# Mutating a nanobody against hemerythrin

The target is subunit A of hemerythrin, an iron-containing oxygen carrier from the marine worm Sipunculus nudus. The binding site lies mostly on its helices.

Target sequence: MPFPVPDPFVWDTSFQVFYFELDEKHRGIFQALFALGNDNNPSNLKLLYRVTANHFAEEEGFMQTANYGGYRSHKVLHEDFLAKLRSFKAPVPDKDVYFAKDWLVQHIKTIDFKYKNLL

Starting nanobody: EVQLLESGGGEVQPGGSLRLSCAASGFTDDILRMSWYRQAPGKQREWVSTIWSFGTKLYAESVKGRFTISRDNAKNTLYLQMSSLRAEDTAVYYCATLAFSYVRGRLVVPEYWGQGTLVTVKP

Folding the sequences together gives this model.
């Protein structure tokens, strides 16, 4: 941190954590946020929530299977973000869309990167 | 005019504690996040800690467990409580803020910096 928020908001290899399933789900969240930014409606907001929650569940599962020492603190960050996403109503204000993008970028590159080679 | 003013630096013995403050004023819109950075002599500036306006906090590994970031939203004041200080914590500490603004209707998120406050950890 700090890491720039890409514009356009598209996943690139600087975000790799080198676990195929997790990198694919990260791409899905980028795509959902990009779609919400371009077409700000309840369906795209619901999609963002679902792909994010599904990714967090899978990522936490990898951590539990590996007995990753950072699991509990990492999960709290996931819960806080999901709670924030649940508070959104479409059309989501542009500041809230930017917050979600910024959070995701910082979370991947500072928190997720800690589990590289450990899951 | 946006201003960030750090204070609370000084000399401290190893193992000691200091509390840094950053008074933020002149913002016309919401703050996205506030951060502490530090720069030791002859080294590049490094990130220390961040707090988002909603309260989520992140720390660099070198300070985790020893430093606590906090914010008084009513006063727009950022704090860094430092404990178990070590020689390698000697640096100028900078406050930085990302705040929202609109320029001709477009959302931008400019970054503002303070002038720094010196922390020296001595034997």
């Amino acid at each position: 941190m700090p890491f720039p928020v890409p514009d356009p908001f598209v996943w690139d290899t600087s975000f790799q954590v080198f676990y195929f399933e997790l990198d694919e789900k990260h791409r899905g969240i980028f795509q959902a946020l990009f779609a919400l930014g371009n077409d700000n409606n309840p369906s795209n907001l619901k999609l963002l929530y679902r792909v994010t929650a599904n990714h967090f569940a899978e990522e936490e599962g990898f951590m539990q299977t590996a007995n990753y020492g950072g699991y509990r603190s990492h999960k709290v960050l996931h819960e806080d973000f999901l709670a924030k996403l649940r508070s959104f109503k479409a059309p989501v204000p542009d500041k809230d869309v930017y917050f979600a993008k910024d959070w995701l970028v910082q979370h991947i590159k500072t928190i997720d990167f800690k589990y590289k080679n450990l899951l | 005019e946006v201003q960030l003013l750090e204070s609370g630096g000084g000399e401290v013995q190893p193992g000691g504690s200091l509390r840094l403050s950053c008074a933020a004023s002149g913002f016309t819109d919401d703050i996205l996040r506030m951060s502490w950075y530090r720069q030791a002599p002859g080294k590049q500036r490094e990130w220390v800690s961040t707090i988002w306006s909603f309260g989520t906090k992140l720390y660099a590994e070198s300070v985790k467990g020893r430093f606590t970031i906090s914010r008084d939203n009513a006063k727009n004041t950022l704090y860094l409580q430092m404990s178990s200080l070590r020689a390698e914590d000697t640096a100028v500490y900078y406050c930085a803020t990302l705040a929202f603004s609109y320029v001709r209707g477009r959302l931008v998120v400019p970054e503002y910096w303070g002038q720094g406050t010196l922390v020296t950890v001595k034997p």

The target's site combines aromatic residues (Y98, F99, W103), aliphatic ones (L77, I111) and charges (D80, D94, K95, D96, D102, K114). Both chains are numbered sequentially, without an antibody scheme.

All structures and binding effects here are computed rather than measured. Each mutant of the binder is built on, and compared with, the best design so far, called the baseline.

## Y102→R and V109→F

Q: In CDR3, Y102 hydrogen-bonds to target D94 and touches K95, while V109 touches target Y98. Do Y102→R and V109→F make the predicted association less stable?

A: Yes, far less stable. The binder cannot be placed reliably, so contacts offer no explanation. The starting design remains the baseline.

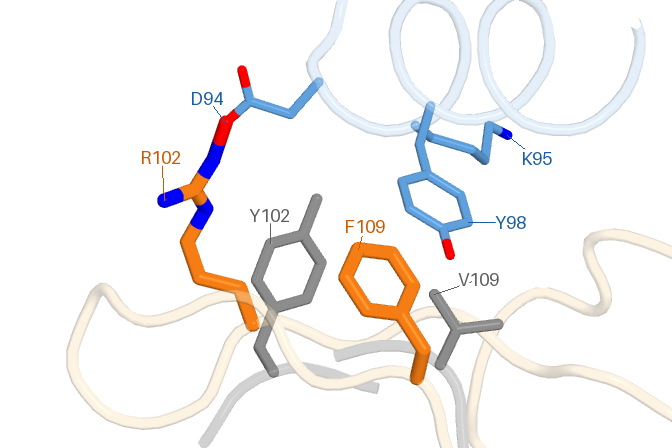
Y102→R and V109→F, with old side chains gray, new ones orange, and target D94, K95 and Y98 blue. Dashes in these pictures mark polar contacts in a single prediction; only those that persist from model to model count as bonds in the text.

## L58→W

Q: L58 in CDR2 rests against target M1, L77 and I111. Is L58→W expected to increase affinity?

A: Yes, an increase is expected, and this mutant becomes the baseline. W58 leaves target M1, keeps L77 and I111, and reaches W103, Q106 and H107. Its broad ring probably covers more of this largely nonpolar patch. Binder T56 also gains a hydrogen bond to target D80.

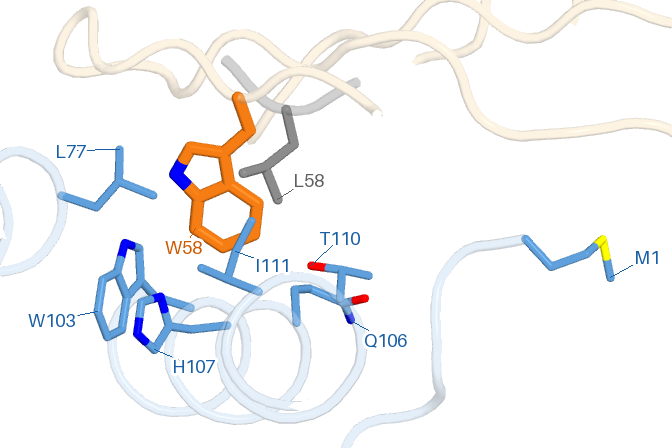
L58→W among target M1, L77, W103, Q106, H107 and I111.

## V109→Y

Q: V109 in CDR3 touches target Y98. Does V109→Y leave predicted binding better or worse than the baseline?

A: Far worse. Y109 touches target K95 and Y98 and hydrogen-bonds to the D94 backbone, but binder D29 loses its salt bridge and binder L32 loses its aromatic partners. The larger side chain may push CDR1 out of position.

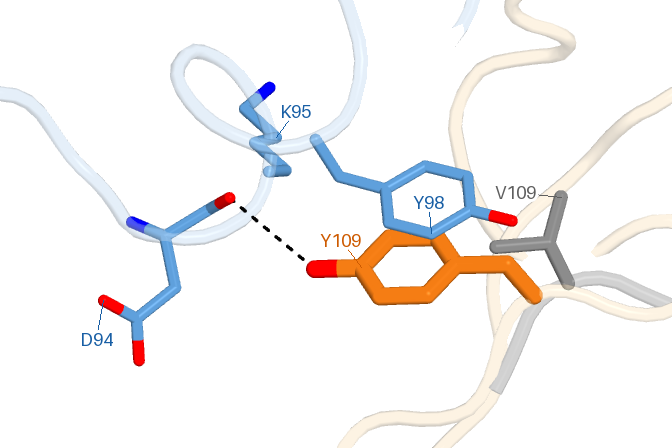
V109→Y beside target D94, K95 and Y98.

## R33→H and F100→D

Q: R33 in CDR1 forms a salt bridge with target D102 and touches Q106. F100 in CDR3 lies against target K95 and Y98. Is predicted binding lower or higher after R33→H and F100→D?

A: Much lower, with no dependable structure. Mostly neutral histidine is a poor salt-bridge partner, and aspartate lacks an aromatic face, so either could be responsible.

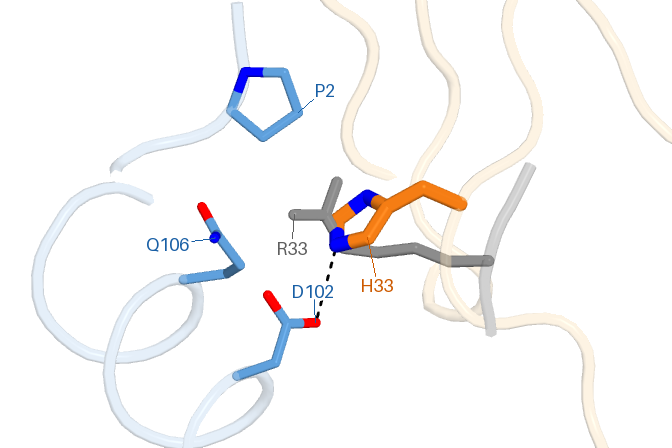
R33→H with target P2, D102 and Q106.

## W52→D and F100→W

Q: W52 in CDR2 contacts target F99, D102, W103 and Q106, and binder F100 contacts target K95 and Y98. Suppose W52→D and F100→W are introduced. What happens to predicted binding?

A: It decreases sharply, and the binder's position becomes uncertain. Replacing a large ring with a negative charge near target D102 is a plausible cause, though W100 may contribute.

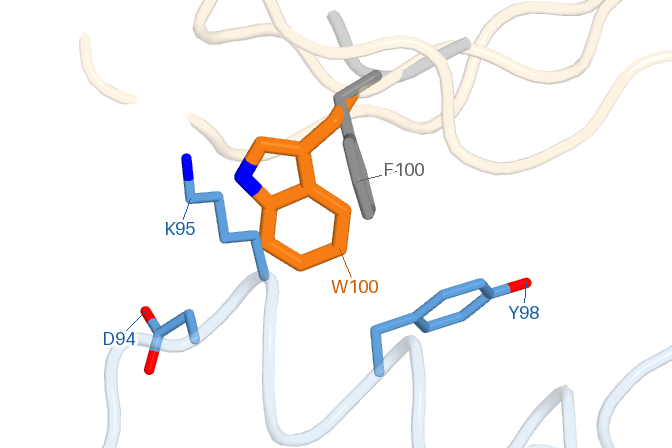
F100→W beside target D94, K95 and Y98.

## L32→N and W58→L

Q: L32 in CDR1 touches target Y98, F99 and D102, while W58 covers the target's L77/I111 patch. Do L32→N and W58→L make the modelled association less stable?

A: Yes, it becomes less stable. N32 hydrogen-bonds to target D102 but leaves F99, and L58 does not reach target W103 or H107. Undoing the earlier tryptophan gain could explain this, so the effect of N32 is unclear.

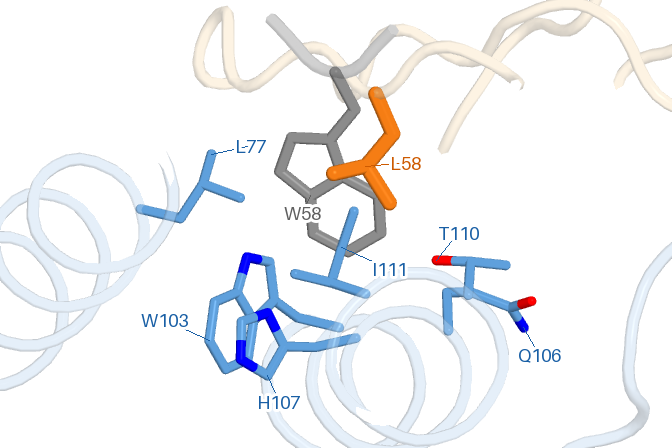
W58→L among target L77, W103, Q106, H107 and I111.

## T56→K and Y102→Q

Q: T56 in CDR2 hydrogen-bonds to target D80, and Y102 in CDR3 engages target D94 and K95. Are T56→K and Y102→Q expected to increase affinity?

A: No, a decrease is expected. K56 forms a salt bridge with target D80, but Q102 makes no lasting contact. Losing the tyrosine may outweigh the new charge pair.

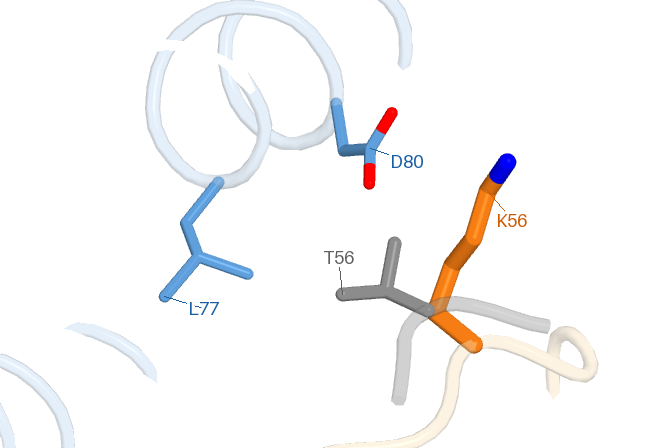
T56→K near target L77 and D80.

## W58→D and F100→D

Q: Binder W58 covers the target's L77/I111 patch, and F100 meets target K95 and Y98. Do W58→D and F100→D leave predicted binding better or worse?

A: Far worse, and no trustworthy arrangement emerges. Both mutations swap an aromatic ring for a small charged group, which is probably costly to bury.

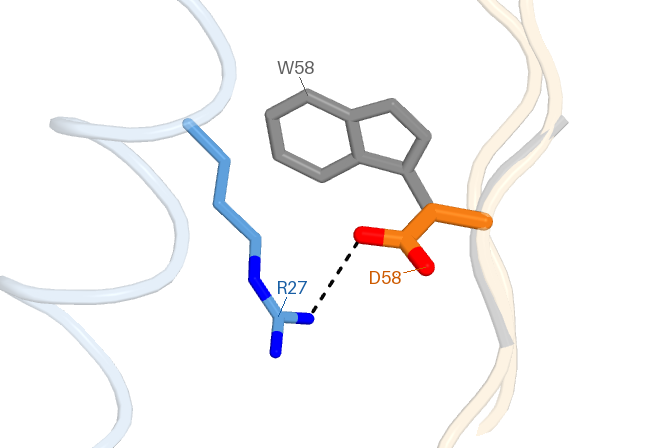
W58→D with target R27, the old binder superimposed on the new pose.

## L107→N

Q: L107 in CDR3 leans on target D94 and K95. Is computed binding lower or higher after L107→N?

A: Much lower. N107 hydrogen-bonds to target D94 but gives up leucine's packing, and binder D29 loses its salt bridge to target K95. A polar bond apparently cannot replace the nonpolar contact here.

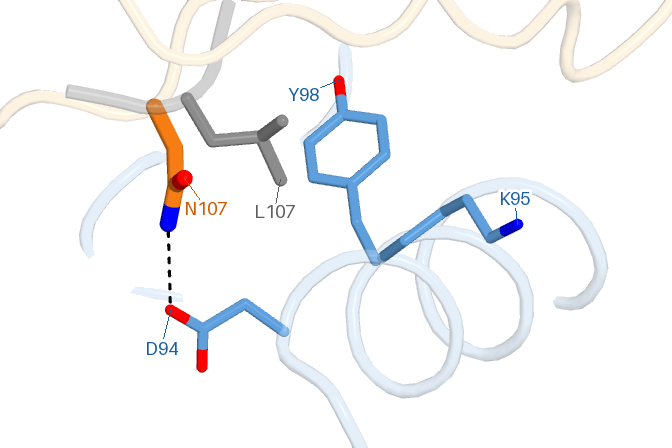
L107→N beside target D94, K95 and Y98.

## Y102→K and V109→M

Q: Binder Y102 engages target D94 and K95, and V109 touches target Y98. What happens to predicted binding with Y102→K and V109→M?

A: It falls steeply. M109 keeps target Y98 and reaches V5, but K102 finds no stable partner, and binder D29 and D30 lose their salt bridges to target K95. The missing ring, the added charge near K95 or the longer methionine could each be at fault.

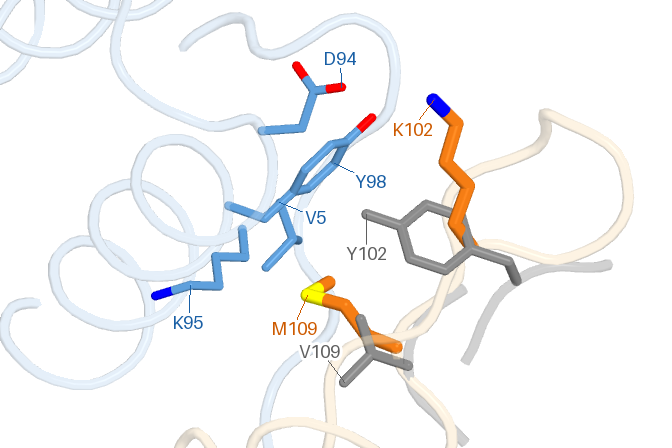
Y102→K and V109→M with target V5, D94, K95 and Y98.

## D30→W and W58→V

Q: D30 in CDR1 pairs with target K95, and W58 covers the target's L77/I111 patch. Do D30→W and W58→V destabilize the predicted association?

A: Yes, greatly. W30 touches target K95 without a salt bridge, V58 only grazes target T110 and I111, and the binder shifts. Both lost charge pairing and valine's short reach may matter.

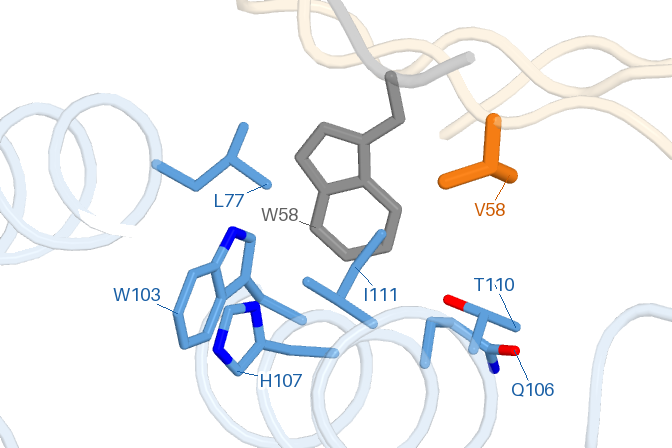
W58→V among target L77, W103, T110 and I111.

## F54→K and T56→S

Q: In CDR2, F54 touches target D80, K84 and F99, and T56 hydrogen-bonds to D80. Are F54→K and T56→S expected to increase affinity?

A: Yes, a slight increase is expected, and both enter the baseline. K54 still touches target K84 and F99, adding a backbone hydrogen bond to K84 and a salt bridge with D96. S56 keeps the bond to target D80. The new charge pair may help, but this mutant does not separate the mutations.

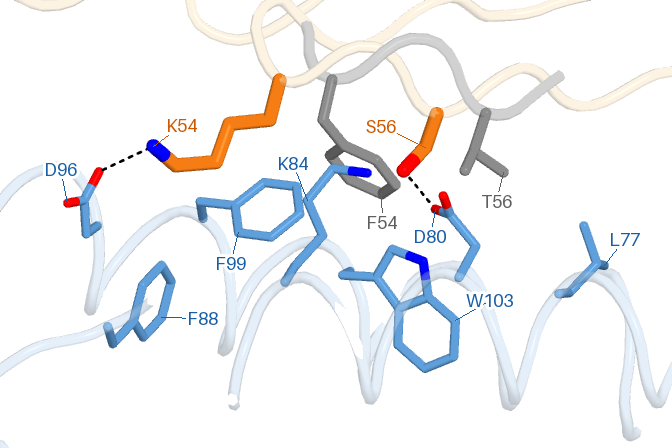
F54→K and T56→S with target D80, K84, F88, D96 and F99.

## F100→E

Q: F100 in CDR3 lies against target K95 and Y98. Does F100→E leave modelled binding better or worse than the baseline?

A: Far worse, with no reliable placement of the binder. Although glutamate could in principle pair with target K95, this position seems to need a nonpolar face against the lysine's carbon chain and Y98.

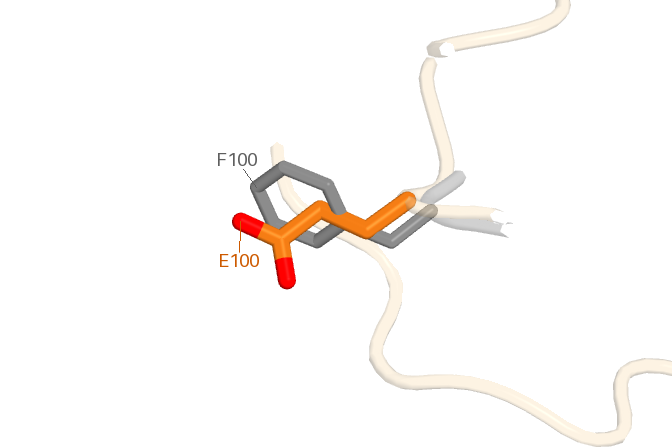
F100→E, with the old binder overlaid on the new pose and no target residue near enough to draw.

## W58→L and S101→G

Q: Binder W58 touches target L77, W103, Q106, H107 and I111, while S101 in CDR3 has no persistent contact. Is predicted binding lower or higher after W58→L and S101→G?

A: Higher, and this mutant becomes the baseline. L58 keeps only target L77 and I111, G101 makes no lasting contact, and binder L107 gains target Y98. The contacts do not fully explain the gain. Glycine may let CDR3 settle differently, or leucine may suit the altered CDR2, so tryptophan's earlier advantage need not be general.

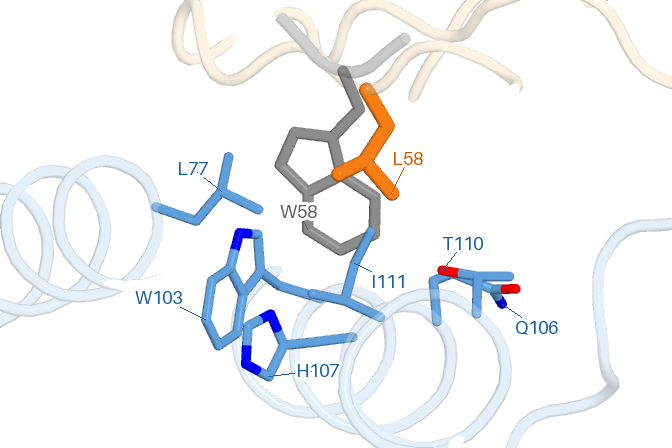
W58→L with target L77, W103, Q106, H107 and I111.

## D29→E and L107→Y

Q: D29 in CDR1 pairs with target K95, and L107 in CDR3 touches target D94, K95 and Y98. If D29→E and L107→Y are introduced, what happens to predicted binding?

A: It decreases greatly. E29 has no regular partner, Y107 keeps only target Y98, and binder D30 loses its salt bridge too. The fit around target K95 seems sensitive to side-chain size, though neither mutation is isolated.

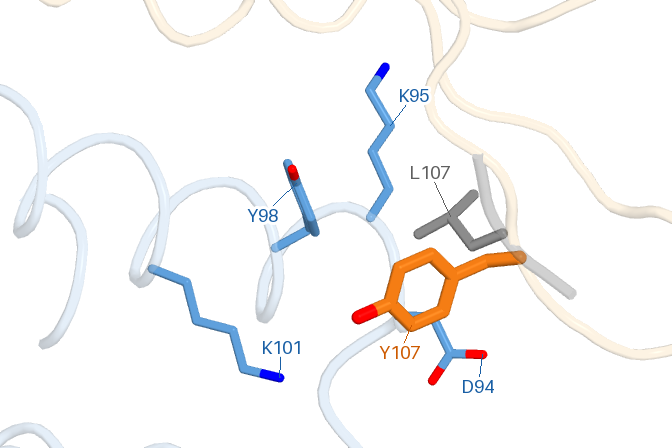
L107→Y beside target D94, K95, Y98 and K101.

## W52→F and V109→F

Q: Binder W52 hydrogen-bonds to target D102 and touches F99, W103 and Q106, while V109 meets target Y98. Do W52→F and V109→F make the computed association less stable?

A: Yes, far less stable, and the geometry is uncertain. Phenylalanine lacks tryptophan's hydrogen-bond donor, and a ring at binder position 109 may crowd the interface, as suspected for tyrosine.

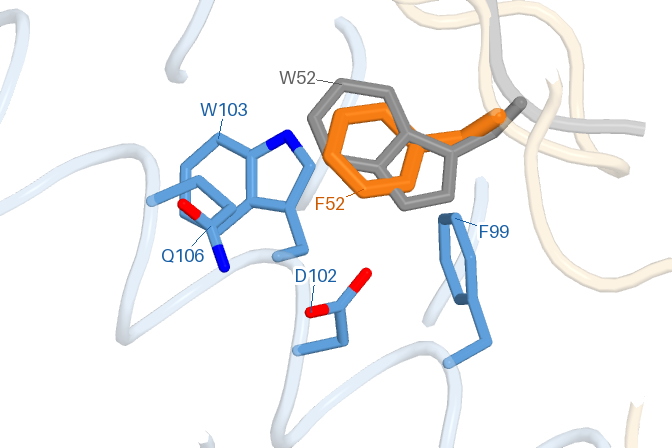
W52→F among target F99, D102, W103 and Q106.

## K54→F

Q: K54 in CDR2 forms a salt bridge with target D96 and touches K84, F88 and F99. Is K54→F expected to increase affinity?

A: No, a large decrease is expected. F54 touches target D80, K84, F99 and W103, but the salt bridge disappears, as does the bond from binder S56 to target D80. This single mutation supports lysine, probably for its charge. Its introduction alongside S56 brings only a slight gain, so its value appears to depend on the surrounding sequence.

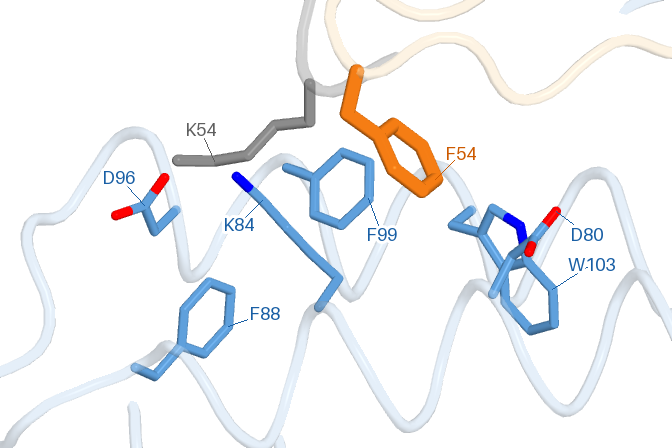
K54→F with target D80, K84, F88, D96, F99 and W103.

## W52→F and V103→Y

Q: Binder W52 hydrogen-bonds to target D102 amid F99, W103 and Q106, whereas V103 in CDR3 has no consistent contact. Do W52→F and V103→Y leave predicted binding better or worse?

A: Far worse. F52 keeps the same neighbors but loses the hydrogen bond, and binder Y103 gains no lasting contact. The lost bond is a likely cause, though an indirect effect on CDR3 remains possible.

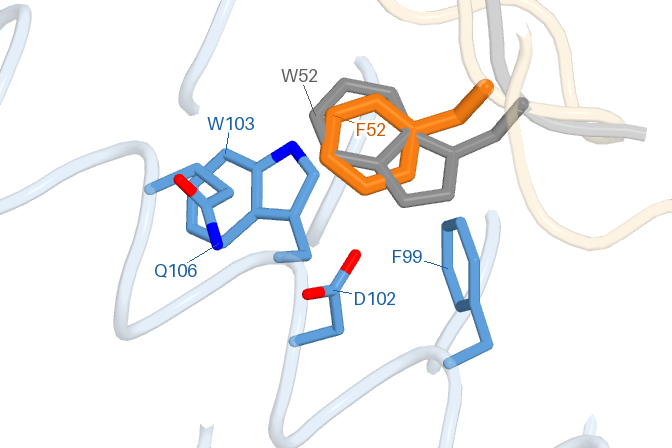
W52→F beside target F99, D102, W103 and Q106.

## W52→F and F100→Y

Q: Binder W52 bonds to target D102 beside F99 and W103, and F100 rests on target K95 and Y98. Is predicted binding lower or higher after W52→F and F100→Y?

A: Much lower, with no structure certain enough to interpret. Every mutant containing F52 fares badly, suggesting that an aromatic ring alone is insufficient there, although each carries a second mutation.

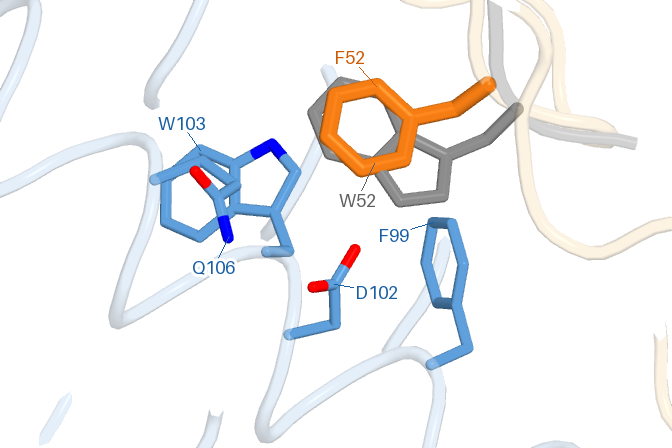
W52→F with target F99, D102, W103 and Q106.

## What this target wants from a binder

The best design carries F54→K, T56→S and S101→G, with position 58 back at leucine. It is predicted to bind far better than the start, through a confidently modelled interface.

Final nanobody: EVQLLESGGGEVQPGGSLRLSCAASGFTDDILRMSWYRQAPGKQREWVSTIWSKGSKLYAESVKGRFTISRDNAKNTLYLQMSSLRAEDTAVYYCATLAFGYVRGRLVVPEYWGQGTLVTVKP

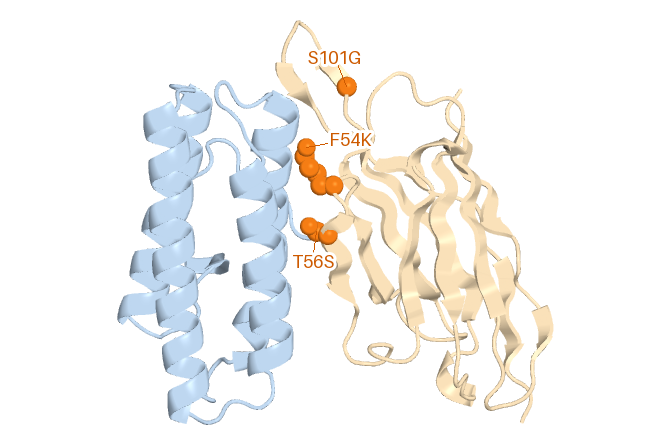
The final complex, with the target pale blue, the binder pale orange and side chains that differ from the start as orange spheres.

Around target D94, K95 and Y98, the predictions favor close packing by binder F100, Y102, L107 and a compact V109, with acidic D29 and D30 pairing with the lysine. Binder L32 covers target Y98 and F99, while binder R33 and W52 supply a salt bridge and a hydrogen bond to target D102.

Elsewhere in CDR2, they favor lysine at 54 facing target D96, a small hydroxyl side chain at 56 facing target D80, and leucine or tryptophan at 58, depending on context, over target L77 and I111. Glycine at binder position 101 may help indirectly. Binder E61 and R106 add salt bridges to target K114 and D7, though no mutant tests them.

The predictions argue against an acid at binder position 100, asparagine at 107 and extra bulk at 109. Less directly, paired mutations argue against replacing W52 or Y102. On this surface, a new polar contact seems a poor trade when it costs existing packing.